# Antibody Fv against the Tribonema minus RWP-RK domain-containing protein

Target sequence: MTRAKLEVLFDRPVEQAARALGVSSTIIKRLCRRHGIPKWPYRQLLRIGELRVDAFLTSRPCSPTASRPF

Starting Fv (VH then VL, each numbered sequentially): VH: EVQLVESGGGLVQPGRSLKLSCLASGSTFSELFMKWIRQAPGKGLEWVASIDKDGDSTYYADTVKGRFTISRDNARNTLYLQMTSLRSEDTALYYCAAKPTRSSRERRDFWGPGTVVTVSS VL: EIVLTQSPTTMAASPGEKVTLNCLASSSVYKMTWYQQKSGASPKLWIYGTSNLASGVPNRFSGSGSGTSYSLAISSMEAEDVATYYCLHVSINGAMTFGAGTKLELK

A model of the two together, with the target as the first chain:
């Protein structure tokens, strides 16, 4: 498990990252320590406006207007 | 849409103080991560300070730590930069910048036109 | 403290040429941000999260990289792409560092 593989998952909560990797949150925390990541950074990235993608957390997606009545 | 307008720049002597303001137009100011970025004449961009949406966390470049204080008043939609012990190397155009903290629909940030600070003997 | 070294300092390209601008970090970083600044204007967010185009950025632009080495590329230079491009590192602890910029000119 490389640091780069962990880094692409930083845009989601640690529980979702664990599911994506097929491991427990405890194992993610161990992998973070091994790679010099003291804490899973999702909440800090959100706080500083640096999330890459957050569509599953905050906003409803845009919908095609052709399928919506007034 | 957020519009930002900086003010409070001017000509001051070294060692003096100056307070910059940035007024935001729009109802989303309290959701914005706010920053001050400066640019000396003919030079590149330099980050100065940042503040989270609630004012709970502040961040400073090493070059200004201990001399500058970033703050915000969400009721007045205004960001501030209190500058003290000014030096000639603080001479720059000071930009106010904002980034939304929550929405994926806002793949942009917002910048004002800047306010000029000149520190000269 | 992360230092970002942009190269080249200045680049000129003819219309239609491929352009690659480089940003080297002094130690490994997990993502890179890019800004475009035209003469006399405020900077604009151009690329975020290493490879995502900001709103309104033409598809001829791309971003890539990992570790210490990051790039902004233009597949086919256009006159409107004349600007200075800055890379920006945003640390997990909230600190931010700009590179010195690459000035892209029309040949």
């Amino acid at each position: 498990m490389t640091r780069a593989k962990l880094e692409v998952l930083f845009d989601r909560p640690v529980e979702q990252a664990a599911r994506a990797l097929g491991v427990s949150s405890t194992i993610i925390k161990r992998l973070c320590r091994r790679h010099g990541i003291p804490k899973w950074p999702y909440r800090q990235l959100l706080r500083i406006g640096e999330l890459r993608v957050d569509a599953f957390l905050t906003s409803r997606p845009c919908s095609p207007t052709a399928s919506r009545p007034f | 849409e957020v519009q930002l307008v900086e003010s409070g720049g001017g000509l001051v002597q070294p060692g003096r103080s100056l307070k910059l303001s940035c007024l935001a137009s729009g109802s989303t100011f309290s959701e914005l991560f706010m920053k001050w970025i400066r640019q000396a004449p003919g030079k590149g961009l330099e980050w100065v300070a940042s503040i989270d949406k609630d004012g709970d966390s502040t961040y400073y470049a090493d070059t200004v730590k201990g001399r500058f204080t970033i703050s915000r008043d969400n009721a007045r939609n205004t960001l501030y930069l209190q500058m003290t012990s000014l030096r000639s190397e603080d001479t720059a155009l000071y930009y106010c910048a904002a980034k939304p903290t929550r929405s994926s629909r806002e793949r942009r940030d917002f910048w004002g036109p800047g306010t000029v600070v000149t520190v000269s003997s | 403290e992360i230092v970002l070294t942009q190269s080249p300092t200045t680049m000129a390209a003819s219309p239609g040429e491929k352009v690659t601008l480089n940003c080297l970090a002094s130690s490994s970083v997990y993502k890179m941000t890019w800004y475009q600044q035209k003469s006399g204007a405020s900077p604009k967010l151009w690329i975020y999260g290493t490879s995502n185009l900001a709103s309104g950025v033409p598809n001829r632009f791309s971003g890539s990289g990992s570790g210490t080495s990051y790039s902004l590329a233009i597949s086919s230079m256009e006159a409107e792409d004349v600007a200075t491009y800055y890379c920006l590192h945003v640390s997990i602890n909230g600190a931010m560092t700009f590179g010195a910029g690459t000035k892209l000119e029309l040949k």

All structures and effects on binding described here come from computation, not experiment.

## VL S91->G

VL S91->G is expected to strengthen the complex. The starting design has no reliable placement on the target, whereas the mutant docks with this CDR-L3 glycine grazing target I48. So light a contact explains little, but losing the side chain may give the loop room or flexibility. The mutant becomes the incumbent.

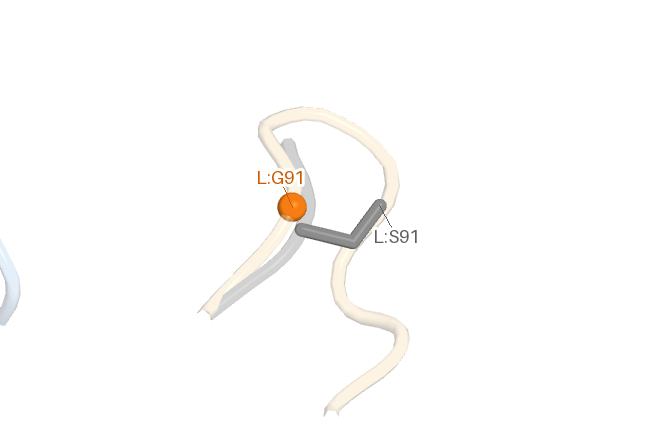
VL S91->G, with the old side chain gray and the new one orange; target residues, blue in close-ups, are too distant to appear here. Only one of the repeated predictions is pictured each time, with dashes for its possible hydrogen bonds; the text goes by what most predictions agree on, which may be fewer bonds.

## VH D52->N, K53->S; VL Y30->F, N52->T

These edits seem to diminish predicted affinity, and the docking becomes uncertain. In the incumbent, VH D52 forms a salt bridge with target R47, which asparagine cannot keep, and VL Y30 lies against target E7, F10 and L45. VH K53 and VL N52 make no lasting contact. No single edit can be blamed, and none is kept.

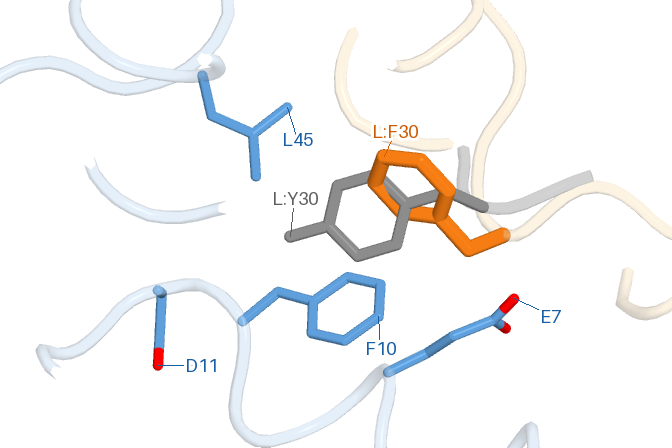
VL Y30->F laid onto the incumbent's pose, near target E7, F10, D11 and L45.

## VH F33->V

With VH F33->V, predicted binding goes down. The CDR-H1 phenylalanine rests against target I48, and the valine mutant has no dependable pose. In this background, the smaller side chain may cover too little of the isoleucine. The incumbent stays.

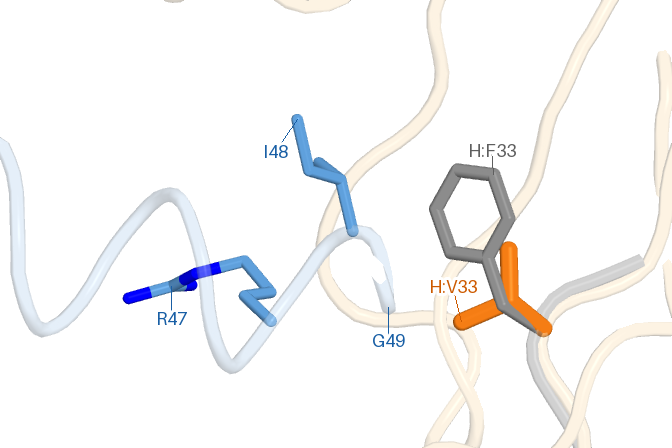
VH F33->V laid onto the incumbent's pose, near target R47, I48 and G49.

## VH F33->V, D52->N, R102->L; VL I92->F

For modelled binding, this combination is beneficial. VL F92 keeps the isoleucine's contact with target P41 and its backbone hydrogen bond to target Q44, while the larger ring also reaches target F10 and L45. VH L102 brushes target R52 and V53, removing a positive charge from beside that arginine. Nearby, VH S103 gains a backbone hydrogen bond with target V53, and VH R108 gains one with target R52.

VH N52 still touches target R47, without the salt bridge. VH V33 holds the contact with target I48, so an edit that hurts alone can be accommodated in a different background. The wider hydrophobic coverage plausibly helps, though the credit cannot be divided. All four edits carry forward.

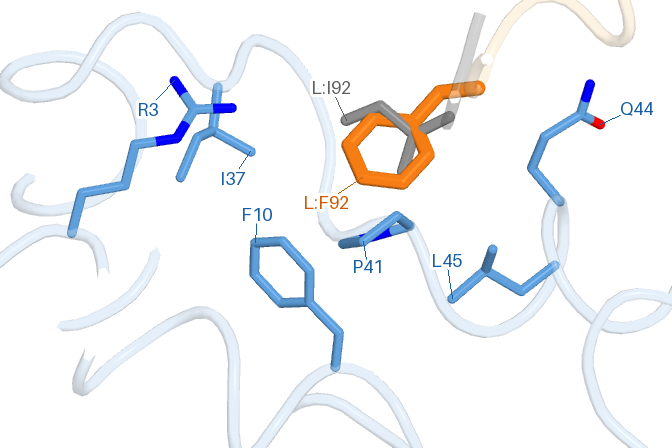
VL I92->F among target R3, F10, I37, P41, Q44 and L45.

## VH R107->P, D109->E; VL Y48->S

This mutant looks like a better binder than the incumbent in the model. VH R107 sits against target R52, positive beside positive, and proline withdraws from that contact, probably easing repulsion. VH 109 and framework position VL 48 have no persistent target contact before or after.

CDR-H3 appears to resettle. VH L102 gains target L46 and L51, and VH K99 hydrogen-bonds to the backbone of target G49. In exchange, VH P100 leaves target R52, VH T101 loses its backbone bond with target V53, and VH R108 loses its bond with target R52. The three edits join the incumbent together.

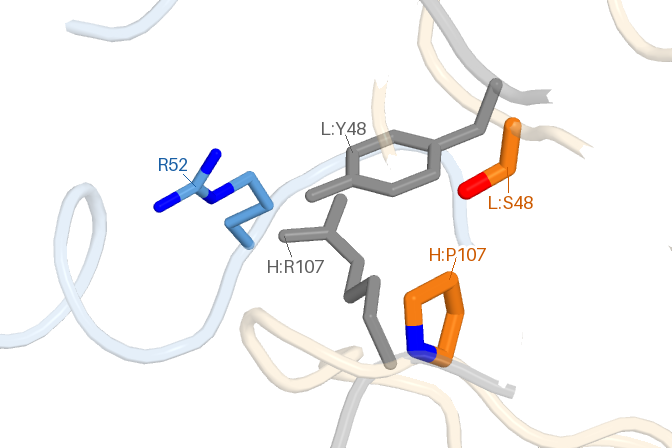
VH R107->P and VL Y48->S, shown with target R52.

## VL V90->A

Relative to the incumbent, VL V90->A is predicted to be detrimental to binding. Alanine still touches target E50, but VH K99 no longer lies against target G49, while VH S103 picks up target R52. The valine's bulk may help position the neighboring heavy-chain loop. Valine stays.

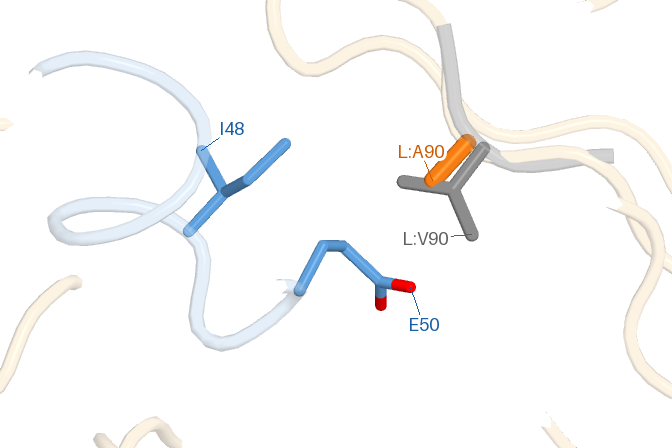
VL V90->A beside target I48 and E50.

## VH V33->F, T101->R; VL S28->F, Y30->Q

These edits are expected to weaken the complex greatly, leaving no trustworthy pose. Glutamine removes the VL Y30 ring from target E7, F10 and L45. The other edits add bulk where VH V33 meets target I48, VH T101 skims target L46 and G49 to L51, and VL S28 skims target R3 and E7. Crowding and the lost ring are both possible causes. The incumbent stays.

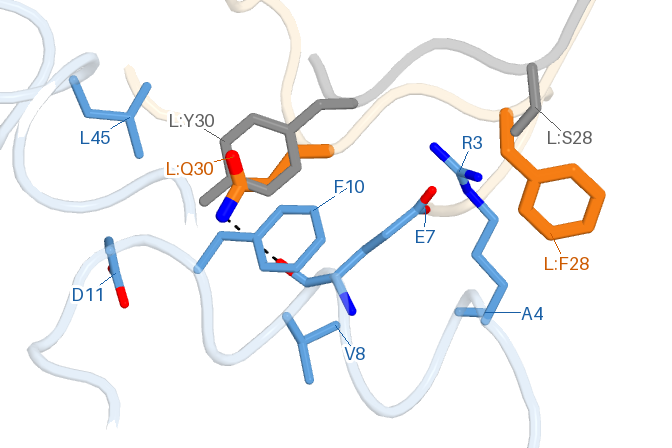
VL Y30->Q and S28->F near target R3, A4, E7, V8, F10, D11 and L45.

## VH S103->T; VL Y30->M, N52->D, G94->T

This set seems to diminish modelled affinity sharply, despite several new contacts. VL D52 turns a hydrogen bond with target R52 into a salt bridge, VL K31 gains a salt bridge and hydrogen bond with target E50, and VL T94 sits more firmly against target Q44 and I48. VH T103 preserves the backbone bonds with target L51 and V53.

However, both VL M30 and VL F92 lose target L45, and VL F92 also loses its backbone bond to target Q44. The added charge pairs apparently cannot make up for loosening this patch. The edits are dropped.

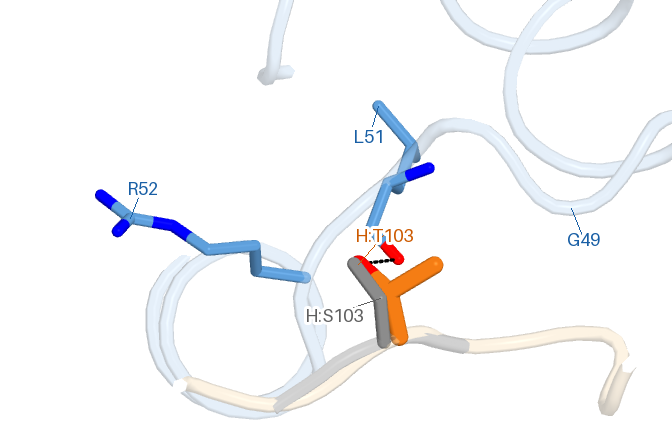
VH S103->T beside target G49, L51 and R52.

## VH V33->I, L102->S, R105->G; VL Y30->F

With these edits, predicted binding falls steeply. VH L102 covers target L46, L51, V53 and F56, whereas the small, polar serine only grazes target V53. VH G105 makes a backbone hydrogen bond to target R52 and removes a like-charge approach to it, but gives up the salt bridge with target D54.

VH I33 only skims target R47 to G49. Hydrogen bonds from VH S103 to target L51 and from VL N52 to target R52 also disappear. VL F30 keeps the tyrosine's contacts, so a loosened CDR-H3 is the likelier cause. The incumbent stays.

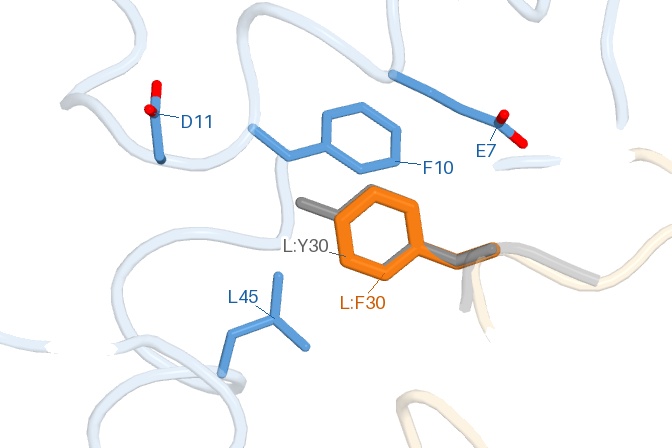
VL Y30->F beside target E7, F10, D11 and L45.

## VH V33->S, Y59->K, T101->R; VL G91->N

For predicted binding, this combination is strongly detrimental, and the mutant finds no convincing placement. In the incumbent, VH V33 and Y59 both lie against target I48, with VL G91 just touching it. All three become polar or charged, which should suit an isoleucine poorly. VH R101 also puts a long, charged side chain where threonine skims target L46 and L51. Nothing carries forward.

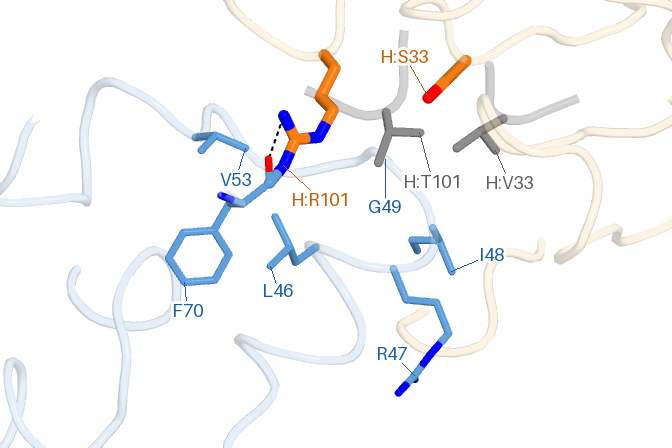
VH T101->R and V33->S near target L46 to G49, V53 and F70.

## VH D56->G, Y59->R, R105->S; VL V29->Y

In the model, this mutant looks like a much worse binder than the incumbent, and its docking is unresolved. The edits remove the VH Y59 ring from target I48 and the VH R105 charge that pairs with target D54, either of which could matter. VH D56 has no regular target contact to lose, and VL V29 only brushes target E7. The incumbent stays.

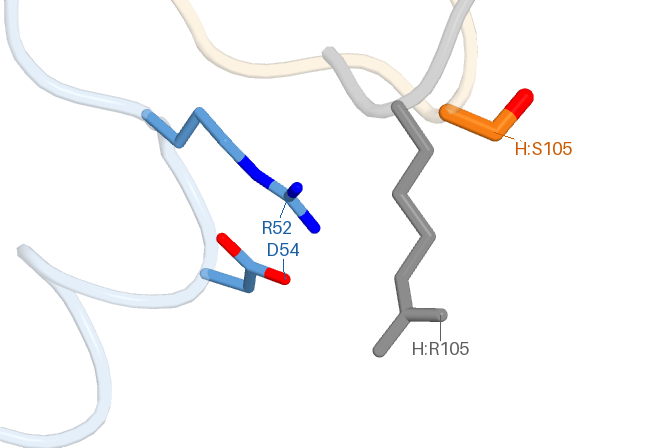
VH R105->S laid onto the incumbent's pose, near target R52 and D54.

## VH S57->T, L102->E; VL F92->H

These edits are likely, by prediction, to be very detrimental to binding, and no credible pose remains. Glutamate brings a charge to the hydrophobic site of VH L102. Histidine offers a more polar ring where VL F92 meets target F10, P41 and L45. Both seem more disruptive than adding a methyl group to VH S57, which touches target R47. The edits are dropped.

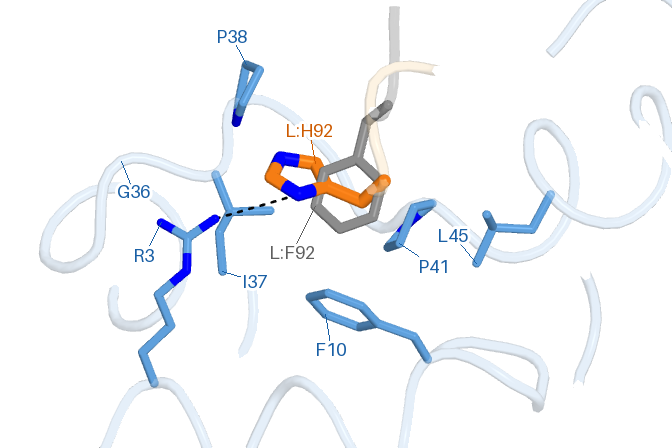
VL F92->H near target R3, F10, G36 to P38, P41 and L45.

## VH S57->R, Y59->P; VL Y30->F, N93->S

This set is expected to weaken the complex severely, and the mutant cannot be placed with confidence. VH R57 would bring a positive charge next to target R47. VH P59 removes the ring from target I48 and may distort the CDR-H2 backbone. The VL edits look milder, since phenylalanine keeps a ring at VL 30 and VL N93 only grazes target Q44. The incumbent stays.

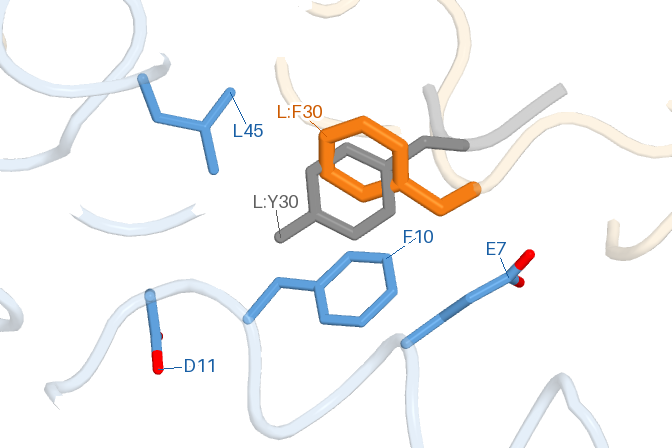
VL Y30->F with target E7, F10, D11 and L45.

## VH Y59->D, L102->K; VL Y30->D, F92->I

These edits seem to cut predicted affinity drastically, with no well-defined pose. Charges replace three side chains that cover hydrophobic target residues: VH Y59, VH L102 and VL Y30. Aspartate at VL 30 would also face acidic target E7. VL 92 reverts to isoleucine, which earlier falls short of target F10 and L45. None of the edits is kept.

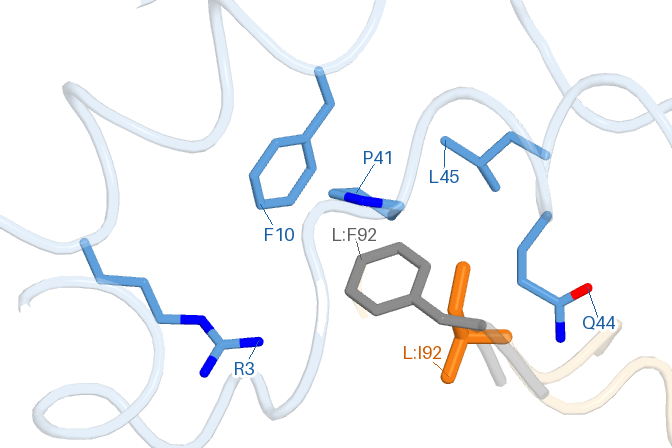
VL F92->I near target R3, F10, P41, Q44 and L45.

## VH L102->V

With VH L102->V, modelled binding goes down. Valine keeps target V53 and adds target R52, but loses target L46, L51 and F56. VH K99 also stops resting against target G49. Because this edit stands alone and stays hydrophobic, it suggests that the site needs leucine's reach as well. Leucine stays.

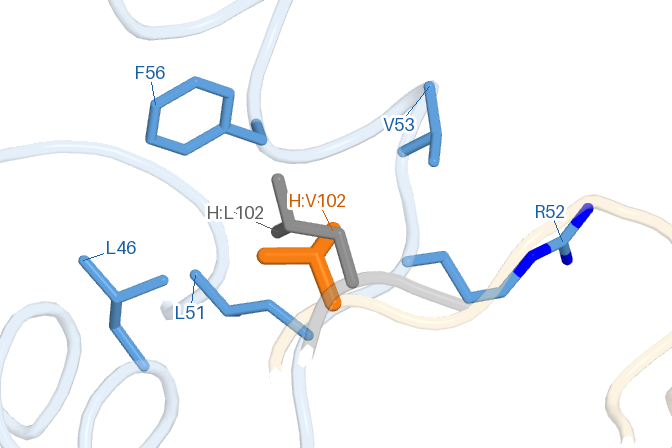
VH L102->V among target L46, L51, R52, V53 and F56.

## Final design

The best design carries VH F33->V, D52->N, R102->L, R107->P and D109->E, with VL Y48->S, S91->G and I92->F. It is predicted to bind far better than the start, though its modelled interface is only moderately certain.

Final sequence: VH: EVQLVESGGGLVQPGRSLKLSCLASGSTFSELVMKWIRQAPGKGLEWVASINKDGDSTYYADTVKGRFTISRDNARNTLYLQMTSLRSEDTALYYCAAKPTLSSREPREFWGPGTVVTVSS VL: EIVLTQSPTTMAASPGEKVTLNCLASSSVYKMTWYQQKSGASPKLWISGTSNLASGVPNRFSGSGSGTSYSLAISSMEAEDVATYYCLHVGFNGAMTFGAGTKLELK

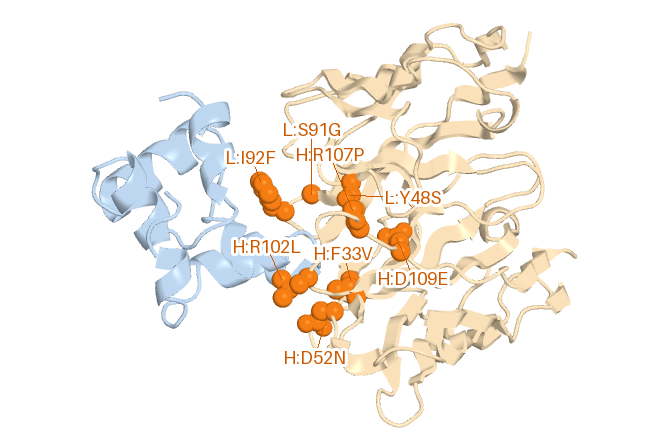
The final complex, with the target pale blue, the binder pale orange and side chains that differ from the start as orange spheres.

## What the target wants

The predictions favor covering three hydrophobic sites. Target L46, L51, V53 and F56 take a leucine at VH 102. Target F10 and L45 take aromatic rings at VL 30 and VL 92, the latter also reaching target P41. Target I48 takes VH Y59 and, in this background, VH V33. Close by, valine is preferred to alanine at VL 90, and glycine to serine at VL 91.

Polar contacts complete the modelled interface. VH K99 pairs with target E50 and the backbone of target G49, and VH R105 pairs with target D54. VH S103 bonds backbone to backbone with target L51 and V53, VL N52 hydrogen-bonds to target R52, and the small VH S57 sits against target R47.

The predictions disfavor shortening VH L102, placing polar or charged side chains on the hydrophobic sites, and trading coverage of target L45 for salt bridges. Extra positive charge beside target R47 or R52 also looks unfavorable. Only the preferences at VH 102, VL 90 and VL 91 have direct support from single edits; the rest are inferred from contacts and combined edits.